An antibody Fv against a bacterial ACT domain protein

A surface rich in lysine poses a double problem for a binder. Each lysine ends in a positive charge that needs water or a polar partner, yet carries that charge on a flexible hydrocarbon stem that can pack like a nonpolar group. The site studied here, on a bacterial ACT domain-containing protein, spread several lysines among helices, strands and loops. All structures and binding outcomes below came from computational prediction, not measurement.

Target sequence: MIRTPSAGYSIQIRLEIFTKPGMLGRVASAIGKAGGDIGAIDIVGFKKNITVRDIIVSVADIPMGQKVVDQLKQVKGVNVLNVTDRTYMVHQGKITLII

Starting Fv: VH: EVQLQQSGAELVKPGASVKLSCKASGYDITDSFVYWVKQRPGQGPEWIGEILPVLDLIKFNEKFKSKATLTVDKSSSTAYIQLSSLTSEDSAVYYCSSSSLGDEYWSSFKYWGQGTTLTVSS VL: DVVMTQTPKFLLVSAGDRVTITCKASQSVDNMLAWYQQKPGQSPKLLIYYASNRATGVPDRFTGSGYGTDFTFTISAVQAEDLAVYFCQQSEIYPLTFGGGTKLEIK

A model of the two together, with the target as the first chain:
């Protein structure tokens, strides 16, 4: 069995995004400018004029993950609520699965 | 019609604090950016910071982070800026400005208050 | 911080003249550039948003263009009521920054 922990990192970012055409595009652009590769995008809730989304982003390393978050904080109309590490890790004789 | 009505001129002593108000009418301030801008005579404007009430999101110019506090009272549609530890360098006209997120140009400073003159005299 | 360098600082022109004001950003602000007019004793008024779009009610003689770092604002035929200071402002990168202004006077 071949699982390599040296693959990049995956983070889940929970965002409050103002519900307006083009806002998700601005979010995607900020992630791409930081070098992140967008995976899943899910709507997880609604508030008045706000769409709450979870976005899975693949990054090459932890500094790139921080750069993605920093770039998202610069997008007008977007609030970064939470960042969760989604990277799976294998330990000696153990497998830890982070869901 | 959208209007931003600012509080009247203030004359204060160095070291004091002052709280300036900006009352919005004709729209819901909670769905809008509210900006604060400082302008000294003969100079261009300086962005102090902004608040987006629907997200409880506040951004500051680092220059003003320890000087200014931004708040919004949603029930009265009134934004406030509190300026602390006043010096003569704080003497200026202070504008509130706003952009409704319902407008296509929501990222620009569309609506402006009339300005509040703050004079800090020793 | 993005420095917005605005030129010229002062213009004295005759009614009917074409006025051109430029604004250079120290780094790209894409099209997130606005132009404001501030008449004496008044608060600023938005004229142009997204570099080239006129705000509601703004006369056709006011135009803007540019993308990235170089922006131009033009008044095609200046009128007496255009006496004002004009500012550019970028909203792409925090902190939001304004140009130093161009004072337009008319003979």
């Amino acid at each position: 069995m071949i699982r390599t922990p040296s693959a990049g990192y995956s983070i889940q970012i929970r965002l409050e995004i103002f519900t307006k055409p083009g806002m998700l595009g601005r979010v995607a652009s900020a992630i791409g400018k930081a070098g992140g590769d967008i995976g899943a995008i899910d709507i997880v809730g609604f508030k008045k004029n706000i769409t709450v989304r979870d976005i899975i982003v693949s990054v090459a390393d932890i500094p790139m993950g921080q750069k993605v978050v920093d770039q998202l904080k610069q997008v007008k109309g977007v609030n970064v609520l939470n960042v969760t590490d989604r990277t799976y890790m294998v330990h000696q004789g153990k497998i830890t699965l982070i869901i | 019609e959208v209007q931003l009505q600012q509080s009247g001129a203030e004359l204060v002593k160095p070291g004091a604090s002052v709280k300036l108000s900006c009352k919005a009418s004709g729209y819901d301030i909670t769905d809008s950016f509210v900006y604060w801008v400082k302008q000294r005579p003969g100079q261009g404007p300086e962005w102090i910071g902004e608040i987006l009430p629907v997200l409880d999101l506040i951004k500051f110019n680092e220059k003003f982070k320890s000087k200014a506090t931004l708040t919004v009272d949603k029930s009265s549609s009134t934004a406030y800026i509190q300026l602390s530890s006043l010096t003569s360098e704080d003497s200026a006209v202070y504008y509130c400005s706003s952009s409704s997120l319902g407008d296509e140009y929501w990222s620009s400073f569309k609506y402006w208050g009339q300005g509040t003159t703050l004079t800090v005299s020793s | 911080d993005v420095v917005m360098t605005q030129t010229p600082k002062f213009l004295l022109v005759s009614a009917g003249d074409r006025v051109t004001i430029t604004c250079k950003a120290s780094q790209s602000v894409d099209n997130m550039l606005a132009w404001y007019q501030q008449k004496p004793g008044q608060s600023p008024k938005l004229l142009i948003y997204y570099a080239s779009n006129r705000a509601t009610g703004v006369p056709d003689r006011f135009t803007g263009s540019g993308y990235g770092t170089d922006f131009t604002f033009t008044i095609s035929a200046v009128q007496a009521e255009d006496l004002a200071v004009y500012f550019c402002q970028q909203s792409e990168i925090y902190p939001l920054t304004f140009g130093g202004g161009t004072k337009l006077e008319i003979k």

Heavy- and light-chain residues carry the prefixes H: and L:, and target residues carry none. Numbering is sequential along each chain. Every variant was made from, and compared with, the best design so far.

The first variant, H:F33E, replaced a CDR-H1 phenylalanine that packed against K76. Engagement with the target was predicted to be preserved, and the substitution was not kept. The glutamate formed a salt bridge with K76, while H:L52 gained contact with F18 and the H:D103 backbone hydrogen-bonded to K20. Charge pairing apparently made up for the lost ring.

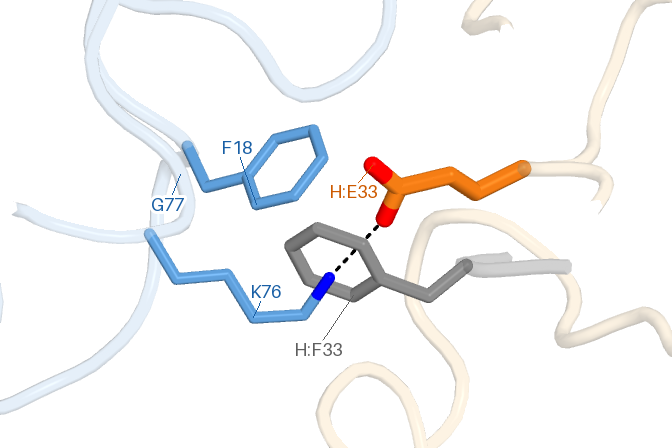
H:F33E beside F18, K76 and G77, with the old side chain in gray, the new one in orange and target residues in blue. Here and below, any dashes link polar atoms that lie close in one sampled model; the description keeps to bonds found in a majority of the models.

H:F33K put a lysine in place of the same ring against K76. The computed verdict was severe impairment, and no reliable pose emerged. Since glutamate had been tolerated, the likely cause was repulsion between the two lysines.

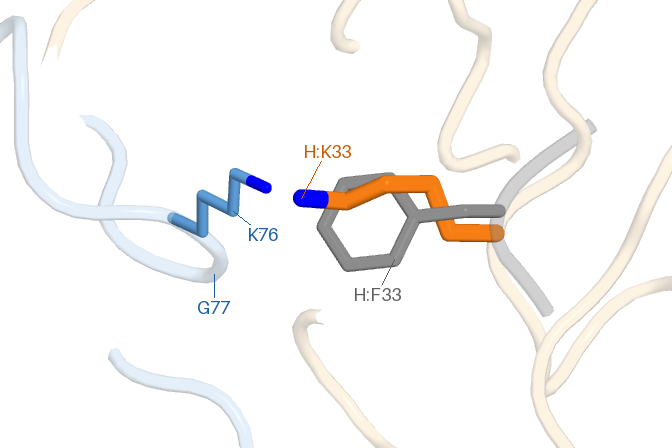
H:F33K beside K76 and G77.

H:E50K reversed the charge of a CDR-H2 glutamate that only grazed K76. This sharply lowered predicted affinity and left the binding mode uncertain. Electrostatic forces reach beyond direct contact, so the acid may have mattered more than its slight touch suggested.

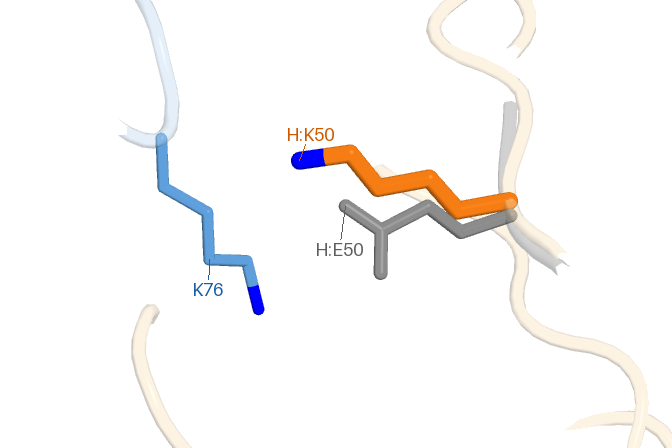
H:E50K near K76, with the variant laid onto the earlier design's pose.

H:Y35W exchanged a CDR-H1 tyrosine that both packed against K76 and hydrogen-bonded to it. Modelled affinity declined, and the Fv could not be placed with confidence. Tryptophan is larger and lacks the hydroxyl, and either difference could have spoiled the fit.

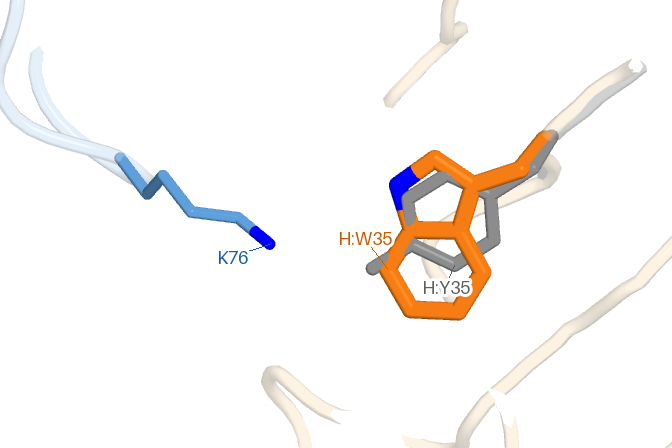
H:Y35W beside K76.

H:Y35's neighbor at K76, the lightly touching CDR-H2 glutamate, became an aromatic residue in H:E50Y. The variant's predicted affinity decreased greatly, with no dependable pose. Both replacements at this position removed the negative charge, which suggested that the acid itself was needed.

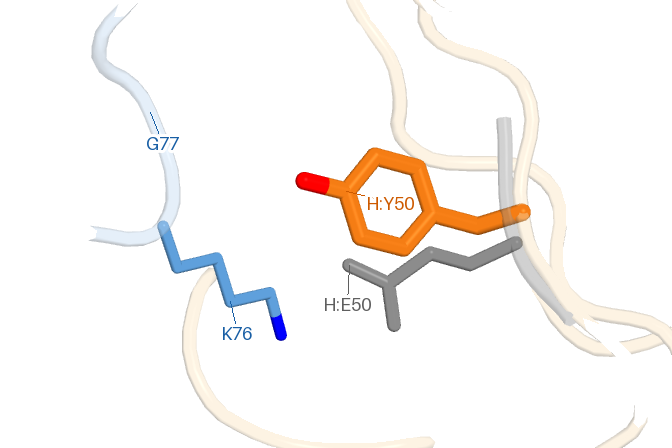
H:E50Y near K76 and G77.

H:D28E lengthened a CDR-H1 aspartate that formed a salt bridge with K48. Binding was expected to be preserved, and the starting design stood. The glutamate made no lasting target contact, although the H:D103 backbone again bonded to K20. The original bridge seemed to contribute little.

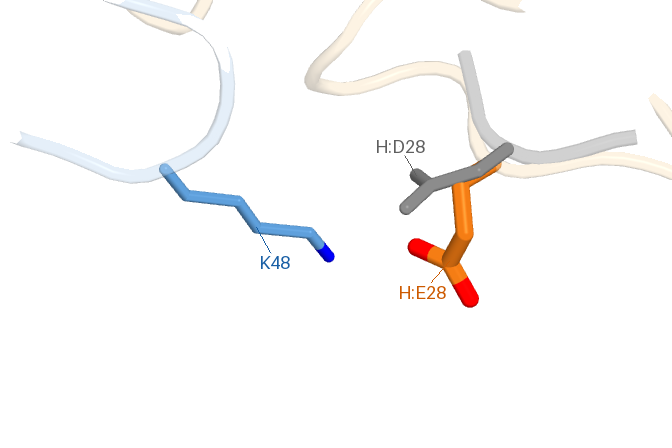
H:D28E near K48.

H:D28S removed the charge from the same partner of K48. The prediction was for essentially no change. Serine held no steady contact with the target, so even the charge appeared dispensable here.

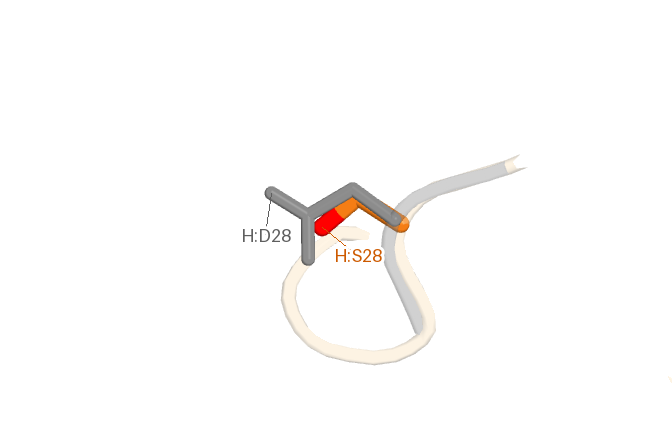
H:D28S, with the old binder laid onto the new pose and no target residue close enough to draw.

H:Y35R substituted arginine for the tyrosine that packed and hydrogen-bonded at K76. It lowered computed affinity and gave no trustworthy pose. Charge repulsion may have contributed, but neutral tryptophan had also been unfavorable, pointing to a need for tyrosine's size and hydroxyl.

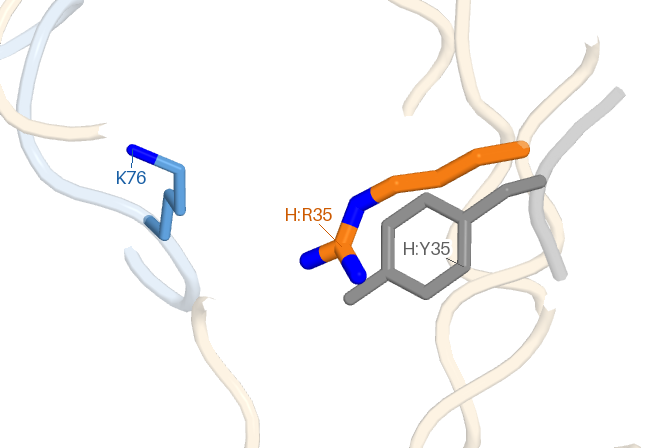
H:Y35R beside K76.

L:M32Q changed a CDR-L1 methionine that brushed R26. Predicted affinity showed no real departure from the best design so far, which was retained. Glutamine found no stable partner, and the methionine's marginal contact had probably been worth little.

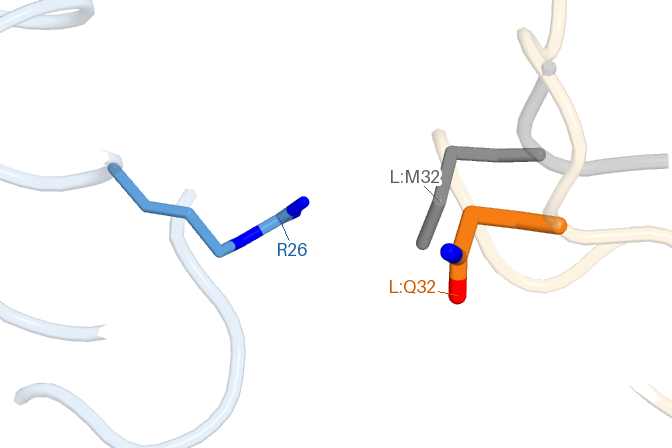
L:M32Q near R26.

L:Y94W enlarged a CDR-L3 tyrosine that lay against Q74. The variant's modelled affinity decreased steeply, and its placement was unresolved. The larger ring may not have fitted beside the target backbone, though without a firm pose this remained conjecture.

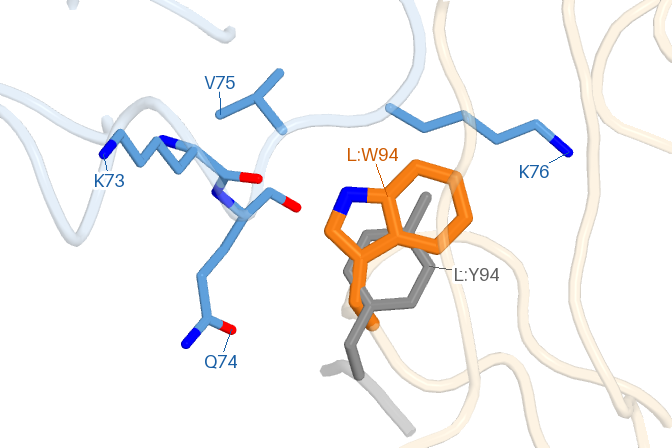
L:Y94W beside K73, Q74, V75 and K76.

H:L101N made a polar residue of the CDR-H3 leucine that rested on F18. Engagement was predicted to hold steady, and the substitution was not adopted. The new residue made a backbone hydrogen bond to K20, H:F33 and H:L52 closed onto F18, and H:D31 packed against N49. Neighbors apparently covered for the missing leucine.

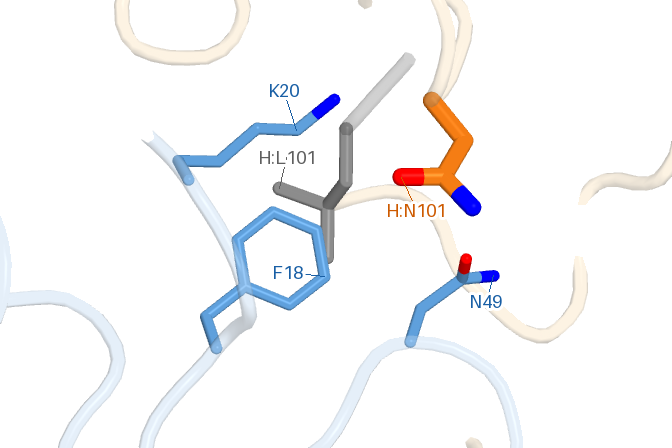
H:L101N near F18, K20 and N49, with the old binder laid onto the new pose.

H:V34I added a methylene group to a CDR-H1 valine with no persistent target contact. The computed verdict was no appreciable change. Isoleucine likewise stayed clear of the target, as might be expected of a conservative exchange outside the contact surface.

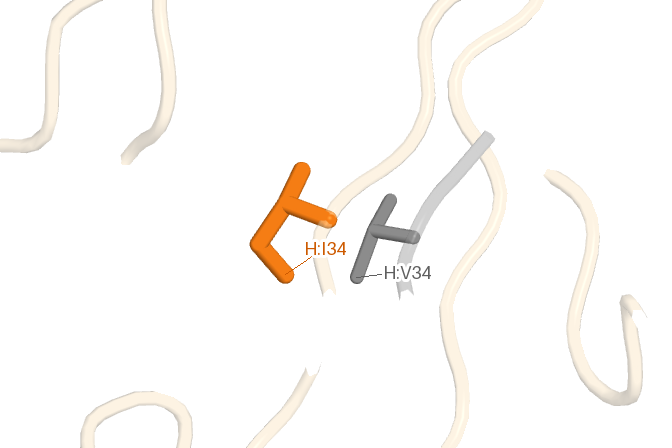
H:V34I, with no target residue close enough to draw.

H:D28H placed histidine at the aspartate that paired with K48. It left predicted affinity about the same. Histidine made no steady contact, and the backbone bond from H:D103 to K20 reappeared. Three chemically different replacements had now given up this salt bridge at no evident cost.

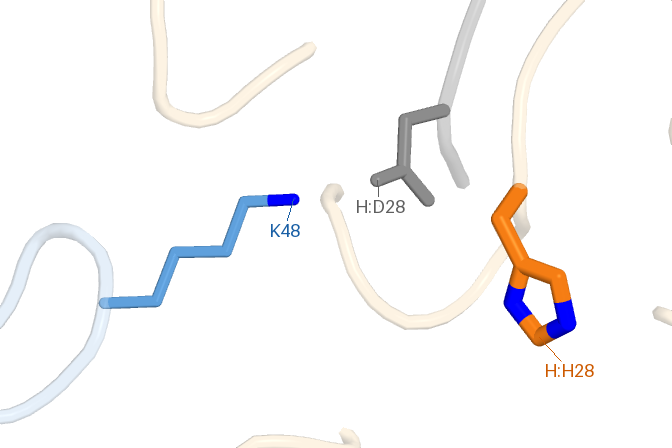
H:D28H near K48.

H:D103S shortened and neutralized a CDR-H3 aspartate that lay just within reach of K20. Predicted affinity improved, and this variant became the best design so far. The serine residue made a backbone hydrogen bond to K20, H:F33 and H:L52 packed against F18, and H:L101 reached I50. A smaller, uncharged side chain may have let the loop settle closer. The contacts did not fully explain the gain, however, since similar bonds and packing at K20 and F18 had appeared in variants predicted to be no better.

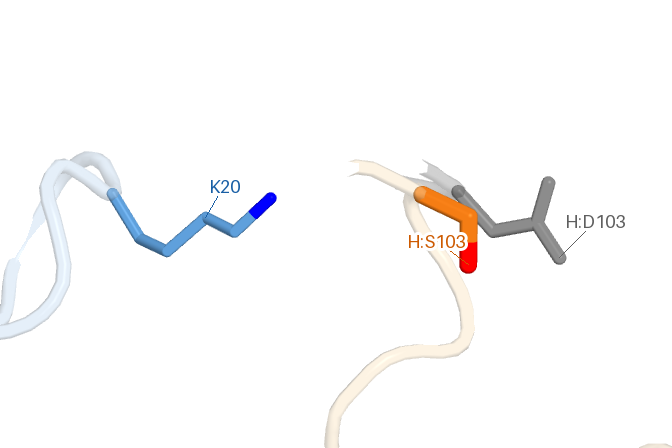
H:D103S near K20, with the old binder laid onto the new pose.

L:I93R, added to the H:D103S design, replaced a CDR-L3 isoleucine that hardly reached Q74. The variant's predicted affinity increased, and both substitutions were carried forward. Arginine packed along Q74 and hydrogen-bonded to Q71 and Q74. Its length and hydrogen-bond donors probably suited these neutral helix glutamines, so a positive charge could be useful even on a lysine-rich target.

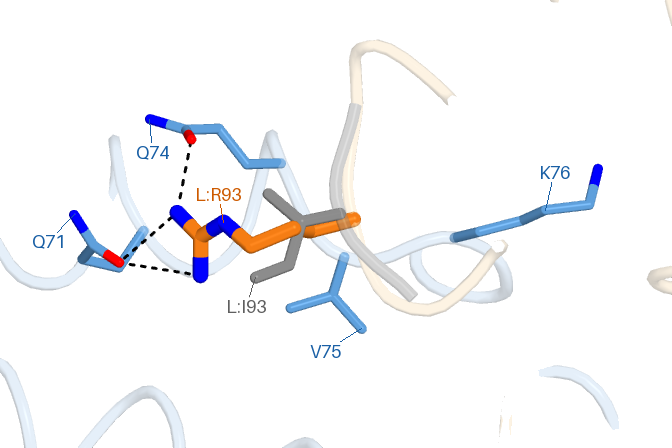
L:I93R beside Q71, Q74, V75 and K76.

H:W106D exchanged the CDR-H3 tryptophan, which by then packed against F18, K20, M23, K76 and G77, for a small acid. Engagement was predicted to be severely impaired, and the tryptophan stayed. The aspartate formed a salt bridge with R26, but the pose shifted. H:D31 lost its bridge to K48, and H:F33 and H:L52 left F18. New contacts from H:V54 to I50 and from the L:Y94 backbone to Q74 did not compensate. The broad indole ring had probably anchored the whole arrangement.

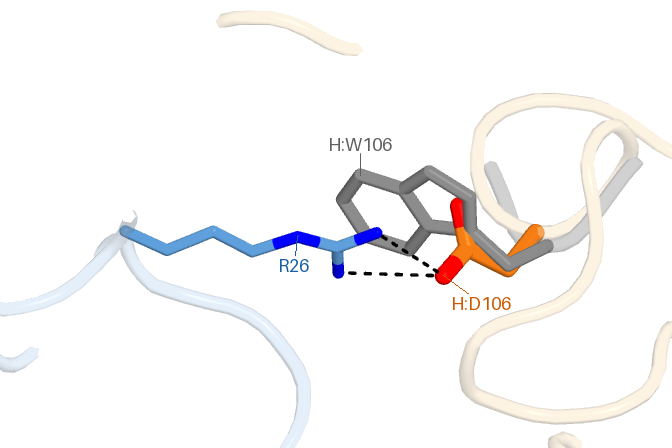
H:W106D near R26, with the old binder laid onto the new pose.

L:L96Y introduced tyrosine at a CDR-L3 leucine that packed against K76. The computed verdict was a large impairment, and the leucine was kept. Tyrosine retained the packing and added a hydrogen bond to K76, while H:D28 and H:D31 gained contacts with K48, and H:L55 with E16. However, H:E50 lost the salt bridge it had by then formed with K76, and H:F33 and H:L52 lost their packing on F18. The bulkier ring seemed to have displaced a better partner of the lysine, in keeping with the earlier sensitivity of H:E50.

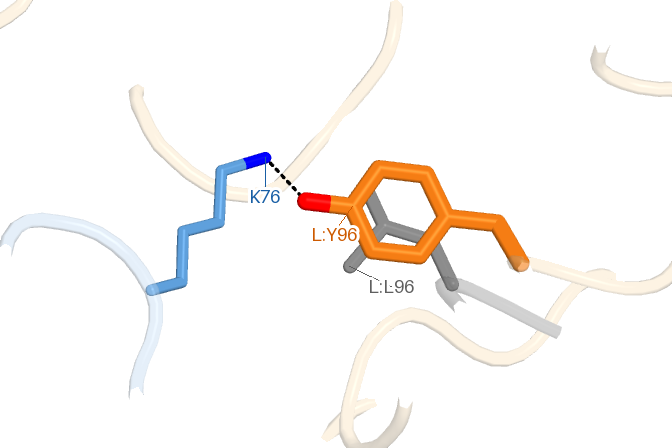
L:L96Y beside K76.

The best design overall combined H:D103S and L:I93R. It was predicted to bind far better than the starting Fv, although its modelled interface was only moderately confident.

Final Fv: VH: EVQLQQSGAELVKPGASVKLSCKASGYDITDSFVYWVKQRPGQGPEWIGEILPVLDLIKFNEKFKSKATLTVDKSSSTAYIQLSSLTSEDSAVYYCSSSSLGSEYWSSFKYWGQGTTLTVSS VL: DVVMTQTPKFLLVSAGDRVTITCKASQSVDNMLAWYQQKPGQSPKLLIYYASNRATGVPDRFTGSGYGTDFTFTISAVQAEDLAVYFCQQSERYPLTFGGGTKLEIK

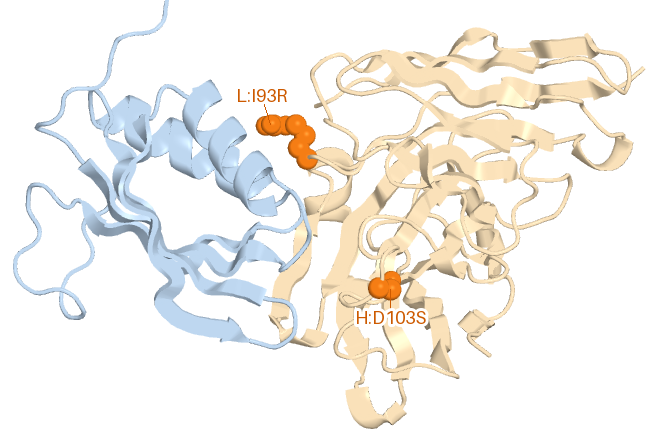
The final complex, with the target in pale blue, the binder in pale orange, and the side chains of H:D103S and L:I93R as orange spheres.

Taken together, the predictions favored a close-fitting enclosure for K76. An acid at H:E50 paired with its charge, tyrosine at H:Y35 supplied a hydrogen bond, and H:F33, H:W106, L:Y94 and L:L96 packed around it. The large aromatic at H:W106 also reached F18, K20 and M23, while H:F33, H:L52 and H:L101 helped cover F18. Toward the edges, the predictions favored small, neutral serine at H:S103 near K20, and arginine at L:R93 for Q71 and Q74. Salt bridges from H:D31 to K48 and from L:E92 to R26, and a hydrogen bond from H:K59 to the K73 backbone, were present but never tested by substitution. H:D28, H:V34, H:L101 and L:M32 tolerated the replacements tried.

The changes to avoid, by the same predictions, were positive charges at the heavy-chain positions facing K76, removal of the H:E50 acid, larger side chains at H:Y35, L:Y94 or L:L96, and trading the H:W106 ring for a small charged group. New polar contacts were no help when they came at the cost of the arrangement around K76 and F18.